Shaping a nanobody against a DUF1844 domain-containing protein

The site on this bacterial DUF1844 domain-containing protein combines helices with loops, and nonpolar side chains with charged ones. A binder has to cover the greasy surface without crowding it or stranding a charge away from water. Our binder is a nanobody, with binding loops CDR1, CDR2 and CDR3. All structures and binding effects here are computational predictions, not experimental measurements.

Target sequence: MFSKAEETASEDKSEDKKASSEDKTKKSDKSRKSEPRLPEINFPTFIFSLHSSVLMQLGLIEDPVSGKNMKNLPAAKQTIDILGMLEEKTRGNLTNEEENMLKNILYDLRIMYVKEKGI

Starting nanobody: EVQLVESGGGLVQPGGSLRLSCAASGFTLRYYGMSWVRQAPGKGLEWIGTIFPVGFTEYNPSLKSLVTISRDNSKNTLYLQMNSLRAEDTATYYCAASIYFLEDGGLGVKDYWGQGTTVTVSS

Computed backbone of the complex, before any changes:
Amino acid sequence: MFSKAEETASEDKSEDKKASSEDKTKKSDKSRKSEPRLPEINFPTFIFSLHSSVLMQLGLIEDPVSGKNMKNLPAAKQTIDILGMLEEKTRGNLTNEEENMLKNILYDLRIMYVKEKGI
Amino acid sequence: EVQLVESGGGLVQPGGSLRLSCAASGFTLRYYGMSWVRQAPGKGLEWIGTIFPVGFTEYNPSLKSLVTISRDNSKNTLYLQMNSLRAEDTATYYCAASIYFLEDGGLGVKDYWGQGTTVTVSS
């Protein structure tokens, strides 16, 4: 996750119990500096990236690339709907922790969306 | 401007406990992945754990029984509780705020780092 010290894993990390058992088998130490600077992906970090996208689209955090804070409520709704689709399509296939994370993220984002929309 | 300021470091005896704080300003801490990372003298960075926006928390398995990460969103502050400290826990401790985002070509990450607080475990 914080790849500089965990460079053996490159871009992250001990992300969860499942990811950490998978990560025990990955190559890491000697190639960390030469690899692209892509973070290690697992389900929680992917969901977190979508959560962050909604926060940016709601204007609650700045876009890390542009540094700008710009609302796009239609895109926020679409991204929330994508997360809802992911919840449905992954049912029965997540760890308890992953399932709770996604449930809580959706609950939080739907409330924030309604608040920002002003209904 | 985004700032992270760690505090609470110092000298502690083996077997002792210490709580570190990380005060965040310029952003809302609960929207970010918040991590603790340490660096022992002459060593690389070692990830301790991360608390995600909805309170989902992951730990380095080798440290999980010794540390607890928490936050106080009303104070915009991250905490690290460390127990049963040993000499090998001597390190500079950093907090970091991370945002993962999708861009052309894959998943990106943007990190913000504090300057660190030093913990020395010694008799």
């Amino acid at each position: 996750m914080f790849s500089k010290a965990e460079e053996t894993a490159s871009e992250d990390k001990s992300e969860d119990k499942k990811a950490s058992s998978e990560d025990k088998t990955k190559k890491s130490d000697k190639s960390r500096k030469s690899e692209p600077r892509l973070p290690e992906i697992n389900f929680p970090t992917f969901i977190f990236s979508l959560h962050s996208s909604v926060l940016m689209q709601l204007g609650l955090i700045e876009d890390p690339v542009s540094g700008k804070n710009m609302k796009n409520l239609p895109a926020a709704k679409q991204t929330i709907d994508i997360l809802g689709m992911l919840e449905e399509k992954t049912r029965g296939n997540l760890t308890n922790e992953e399932e709770n994370m996604l449930k809580n993220i959706l609950y939080d984002l739907r409330i924030m969306y309604v608040k920002e929309k002003g209904i | 401007e985004v700032q992270l300021v760690e505090s609470g470091g110092g000298l502690v005896q083996p077997g002792g406990s210490l709580r570190l704080s990380c005060a965040a300003s310029g952003f809302t801490l609960r929207y970010y992945g918040m991590s603790w990372v340490r660096q022992a003298p002459g060593k690389g960075l070692e990830w301790i754990g991360t608390i995600f926006p909805v309170g989902f928390t992951e730990y380095n398995p080798s440290l999980k029984s010794l540390v607890t990460i928490s936050r106080d969103n009303s104070k915009n502050t991250l905490y690290l509780q460390m127990n049963s400290l040993r000499a090998e826990d001597t390190a500079t401790y950093y907090c970091a705020a991370s945002i993962y985002f999708l861009e052309d070509g894959g998943l990106g990450v943007k990190d913000y780092w504090g300057q660190g607080t030093t913990v020395t475990v010694s008799s």

Numbering is sequential along each chain and follows no antibody scheme. Every substitution is in the nanobody, and each variant is compared with the baseline, the best design so far.

Does combining Y31S in CDR1 with L102I and L107Y in CDR3 raise binding?

Prediction: It doesn't; it lowers it. Y31 lies against target L55, L60, I61 and M112, while the small serine only grazes target F48 and I61. I102 remains a marginal contact, and Y107 reaches beyond target P39 to I41, F46 and S49. Losing the CDR1 ring may outweigh that gain.

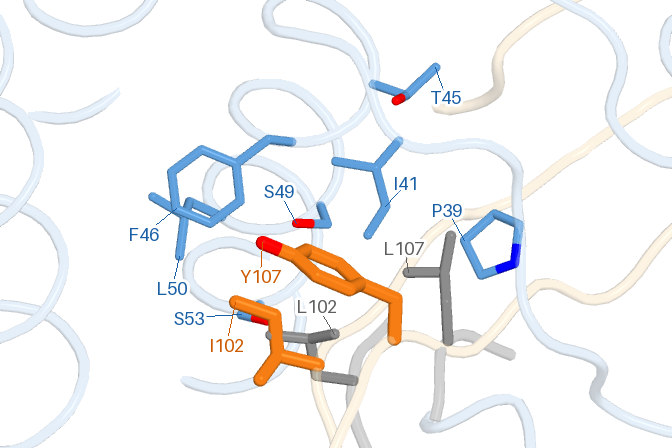
L107Y and L102I near target P39, I41, F46 and S49, with old side chains gray, new ones orange and target residues blue. These views use one predicted model apiece and draw its polar contacts as dashes; a bond that most other predictions lack is treated as absent in the text.

Is the variant with Y32V in CDR1, E58H in CDR2 and A96L in CDR3 a stronger or weaker binder?

Prediction: Much weaker. V32 loses the tyrosine's contact with target I61, H58 only brushes target E97, and position 96 still has no lasting contact. The nanobody shifts, giving up packing on target F2 and M101, but no single substitution can be blamed.

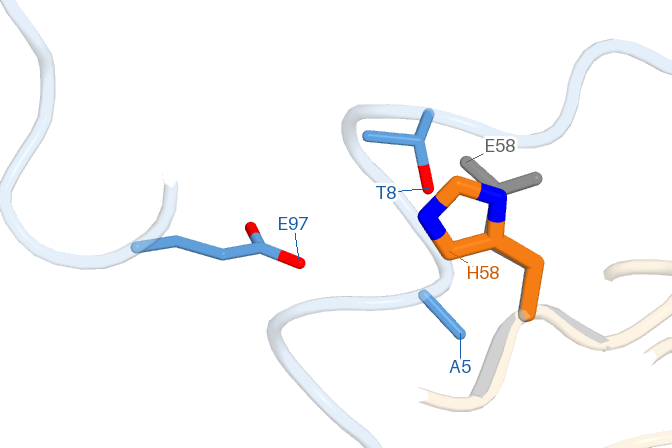
E58H near target A5, T8 and E97, with the old binder laid onto the new pose.

If we make F52N in CDR2 with Y100P and L107V in CDR3, do we lose affinity?

Prediction: Yes, affinity falls sharply. In the baseline, F52 and Y100 both meet target F48, and Y100 also covers target P39, T45 and S49. L107 rests on target P39. The variant cannot be placed reliably, so the loss of the aromatic rings is only a plausible explanation.

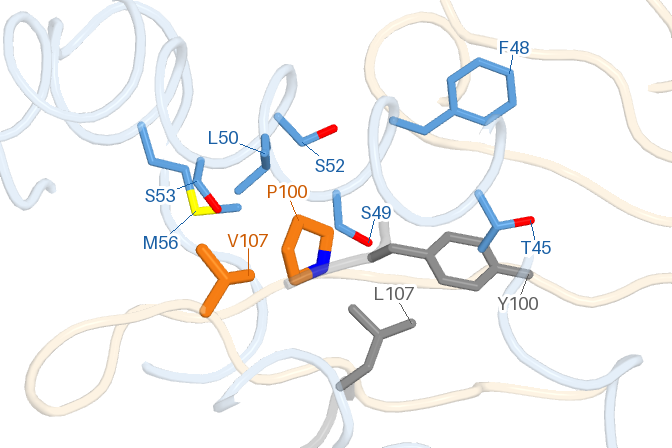
Y100P and L107V, shown with target T45, F48, S49 and S52.

Is binding worse or better with S98G, L107Y and G108P, all in CDR3?

Prediction: Worse. Y107 keeps target P39 and hydrogen-bonds to the backbone of target R37, but G98 leaves target F2 and P108 finds no partner. Glycine loosens a backbone and proline restricts it, so the loop may be reshaped unfavorably.

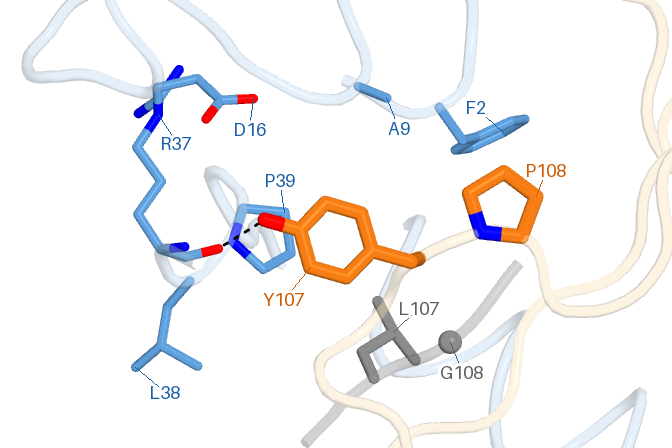
L107Y and G108P near target R37, L38 and P39, with the old binder laid onto the new pose.

Do G55N and F56Y in CDR2, with G108L in CDR3, leave the target bound more firmly?

Prediction: Yes, more firmly, and this becomes the baseline. N55 makes no steady contact, and Y56 keeps the phenylalanine's partners, target P44, E97 and M101. Where glycine only skimmed target P39, L108 lies along target P36, R37 and L38, and neighboring V109 gains a backbone hydrogen bond with target R37. Securing this target loop probably helps, though G108L is not tested alone.

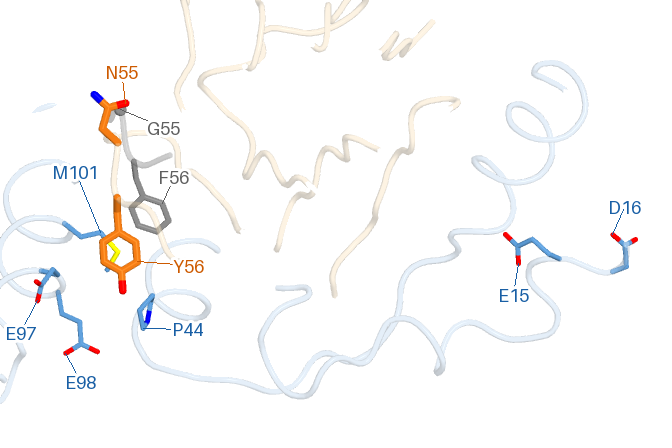
F56Y and G55N near target P44, E97 and M101.

With I99W, Y100Q and L108E in CDR3, would the nanobody lose grip on the target?

Prediction: Yes, its grip would loosen greatly. W99 keeps target P64 but loses S52, M56 and I61. Q100 retains a backbone hydrogen bond to target S52 without the ring's packing, and E108 leaves the target loop. Polar side chains seem to be poor replacements for this nonpolar bulk.

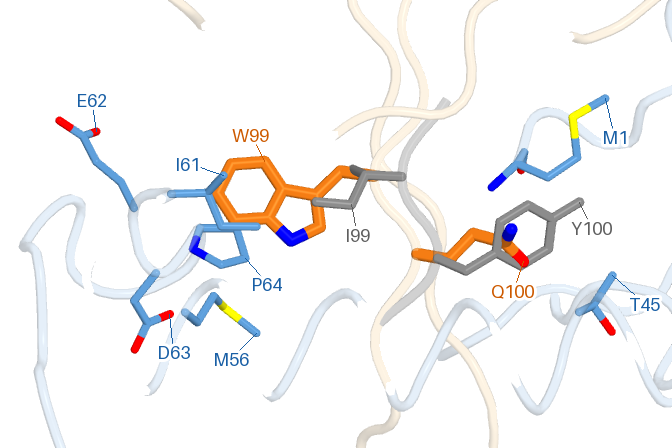
Y100Q and I99W near target T45, M56, I61 and P64.

Do S98W, Y100T and L108I in CDR3 raise binding?

Prediction: They don't; they lower it. W98 settles against target F2 and F48, but T100 gives up target P39 and T45 while touching F48 and S49. I108 loses target P36, R37 and L38. Isoleucine is as greasy as leucine but branches nearer the backbone, so shape may matter here.

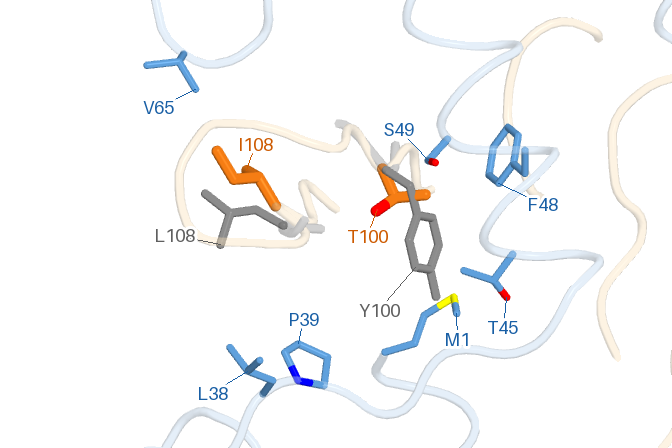
Y100T and L108I near target L38, P39, T45, F48 and S49.

Is the CDR3 variant with Y100F, E103T and D111E stronger or weaker than the baseline?

Prediction: Weaker. F100, lacking the hydroxyl, keeps target S49 and S52 but loses P39 and T45. T103 drops a faint contact with target V65. E111 keeps the aspartate's charge yet loses its salt bridge to target R37, suggesting that even conservative substitutions can upset this loop's fit.

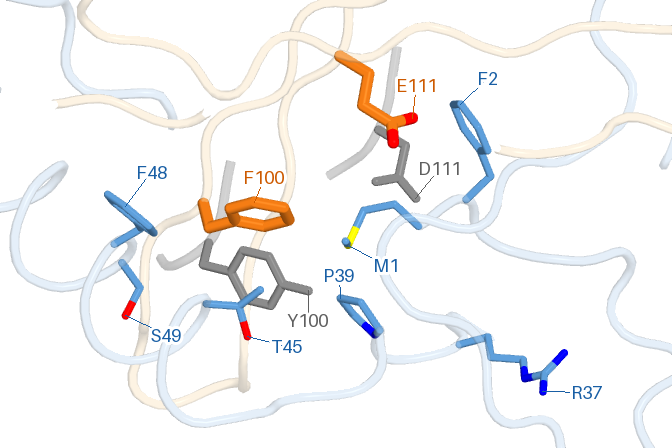
Y100F and D111E near target R37, P39, T45 and S49.

If we make L107V alone in CDR3, do we lose affinity?

Prediction: No, we gain it, and V107 joins the baseline. Valine keeps target I41 and S49 while releasing P39 and F46, and nanobody L102 now meets target S49. The smaller side chain may let the loop settle better. This also suggests that L107V was not what hurt the earlier variant with F52N and Y100P.

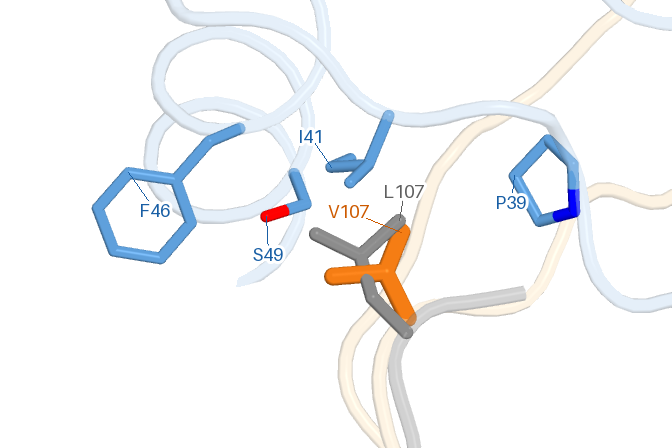
L107V near target P39, I41, F46 and S49.

Is binding worse or better with I99S in CDR3?

Prediction: Worse. Isoleucine fits against target S52, I61 and P64, whereas serine only grazes target M56 and P64. Nanobody Y100 also loses target P39. A small polar group probably leaves this largely nonpolar patch underfilled.

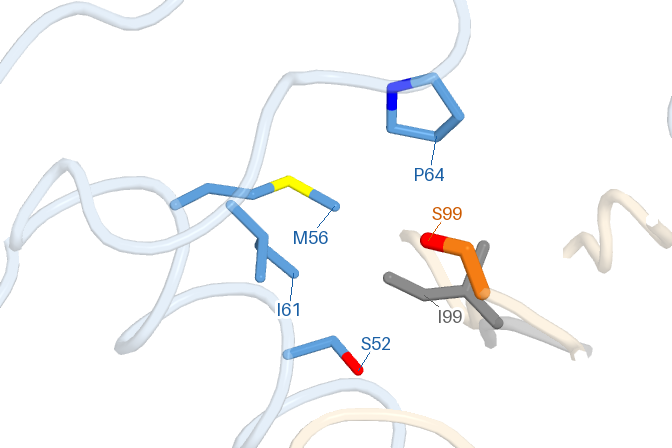
I99S near target S52, M56, I61 and P64.

Is the target held more firmly with T28S and S35G in CDR1 and G106V in CDR3?

Prediction: Yes, more firmly, and all three are carried forward. Positions 28 and 35 have no steady contact before or after, and V106 just reaches target L38. As the pose shifts, V107 picks up target P39, while L102 and K110 lose packing on target S49 and P64, respectively. These contacts do not clearly explain the gain.

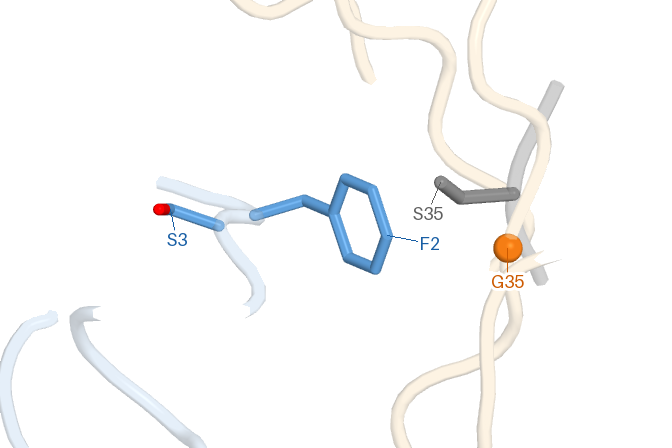
S35G near target F2 and S3.

If E58K were made in CDR2, would the nanobody lose grip?

Prediction: No, its grip stays about the same, and the baseline keeps E58. Lysine forms a salt bridge with target E97 where glutamate had no partner. The cost of drawing both charges out of water may cancel their attraction.

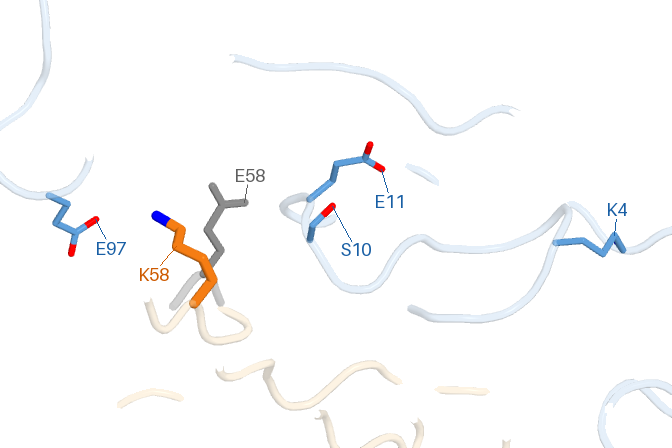
E58K near target K4, E11 and E97.

Does E103T in CDR3 raise binding?

Prediction: It doesn't; binding is essentially flat, and E103 stays. A glancing contact with target V65 disappears, and nanobody Y100 gains a hydrogen bond to the backbone of target M1. This tolerance points toward Y100F or D111E as the earlier liability, although the baseline has since changed.

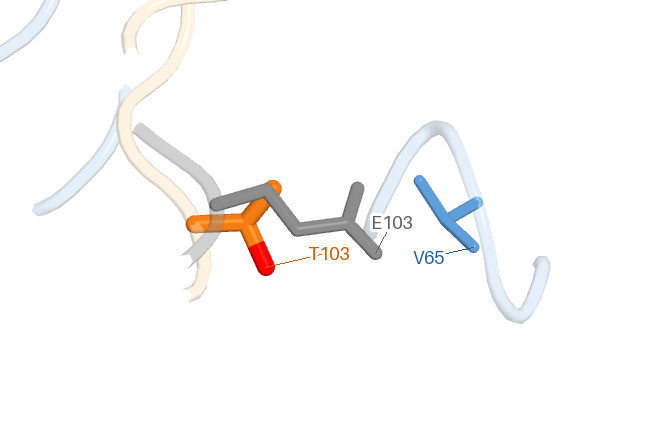
E103T near target V65.

Do T50W and F52I in CDR2, with V109M in CDR3, make a stronger or weaker binder?

Prediction: Neither; it is about on par, so the baseline stands. W50 extends from target F2 to M1 and T45, and I52 from target F48 to P44 and M101. M109 keeps the backbone bond to target R37 but stops packing against it, and nanobody D111 loses its salt bridge there. Gains and losses may balance.

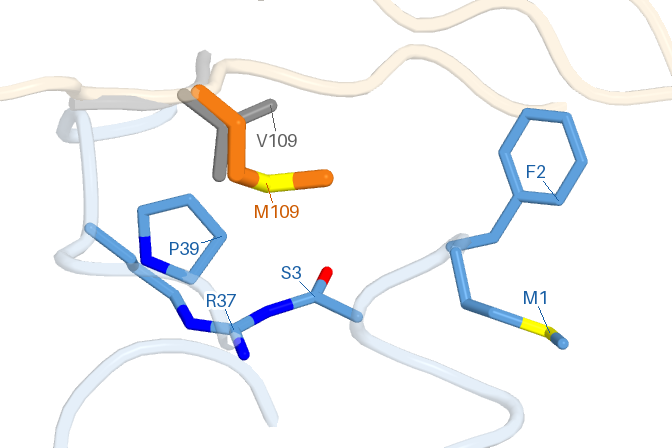
V109M near target R37 and P39.

If we make Y59W in CDR2 with A96W and F101A in CDR3, do we lose affinity?

Prediction: Yes, affinity falls steeply. Position 59 stays out of contact, and W96 gains target M1 and F2. F101, however, spans target P36, M56, P64 and V65, of which alanine keeps only P64. Removing that ring is the likeliest cause, though the bulky tryptophans may contribute.

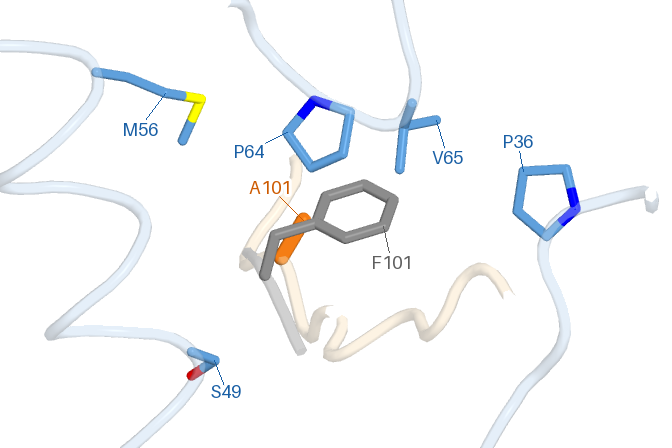
F101A near target P36, M56, P64 and V65.

Is binding worse or better with S98T, I99P and L108I in CDR3?

Prediction: Far worse. T98 leaves target F2, P99 loses target S52 and P64, and I108 keeps target P36 but not L38. Nanobody Y100 and F101 also shed contacts, so proline may distort the neighboring stretch of loop.

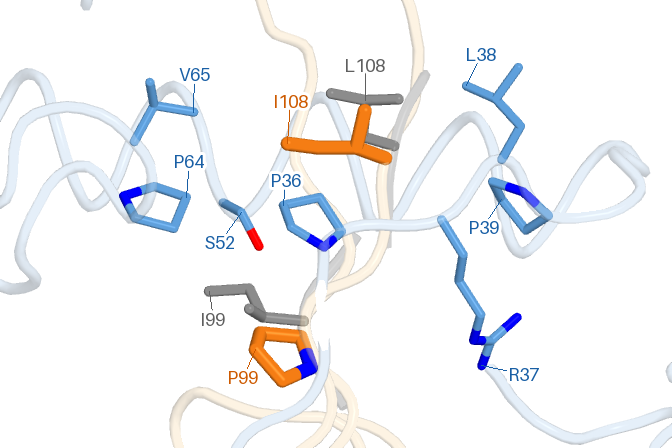
L108I and I99P near target P36, L38, S52 and P64.

The best design overall carries T28S, S35G, G55N, F56Y, G106V, L107V and G108L. It is predicted to bind far better than the start, with a confidently modelled interface.

Final nanobody: EVQLVESGGGLVQPGGSLRLSCAASGFSLRYYGMGWVRQAPGKGLEWIGTIFPVNYTEYNPSLKSLVTISRDNSKNTLYLQMNSLRAEDTATYYCAASIYFLEDGVVLVKDYWGQGTTVTVSS

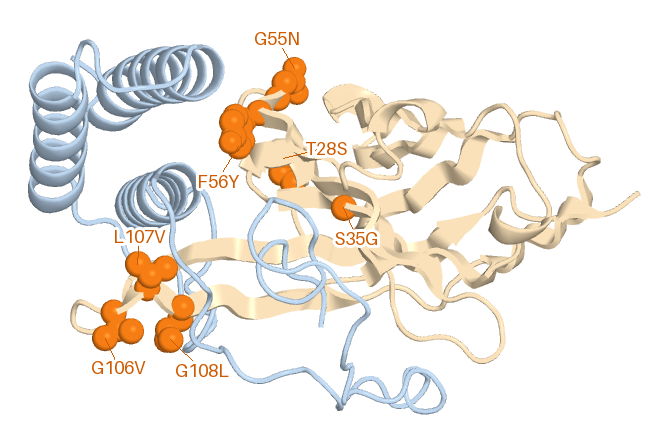
The final complex, with the target pale blue, the nanobody pale orange and side chains that differ from the start as orange spheres.

For this target, the predictions favor a closely fitted, largely nonpolar CDR3. They favor isoleucine at 99 against target S52 and P64, tyrosine at 100 across target P39, T45, F48 and S49, and phenylalanine at 101 between target P36, M56, P64 and V65. A compact valine suits 107 and leucine suits 108, while the V109 backbone and the D111 carboxylate engage target R37. Outside CDR3, the models place Y31 on target L55, I61 and M112, and nanobody F52, P53, V54 and Y56 on the helical surface around target F48 and M101.

The predictions discourage proline at 99 or 100, small or polar replacements at 31 and 99 to 101, and glutamate or isoleucine at 108. An added salt bridge at 58 brings no computed benefit. The preferences at 99 and 107 rest on single substitutions, while most others are inferred from combined variants or contacts and are less certain.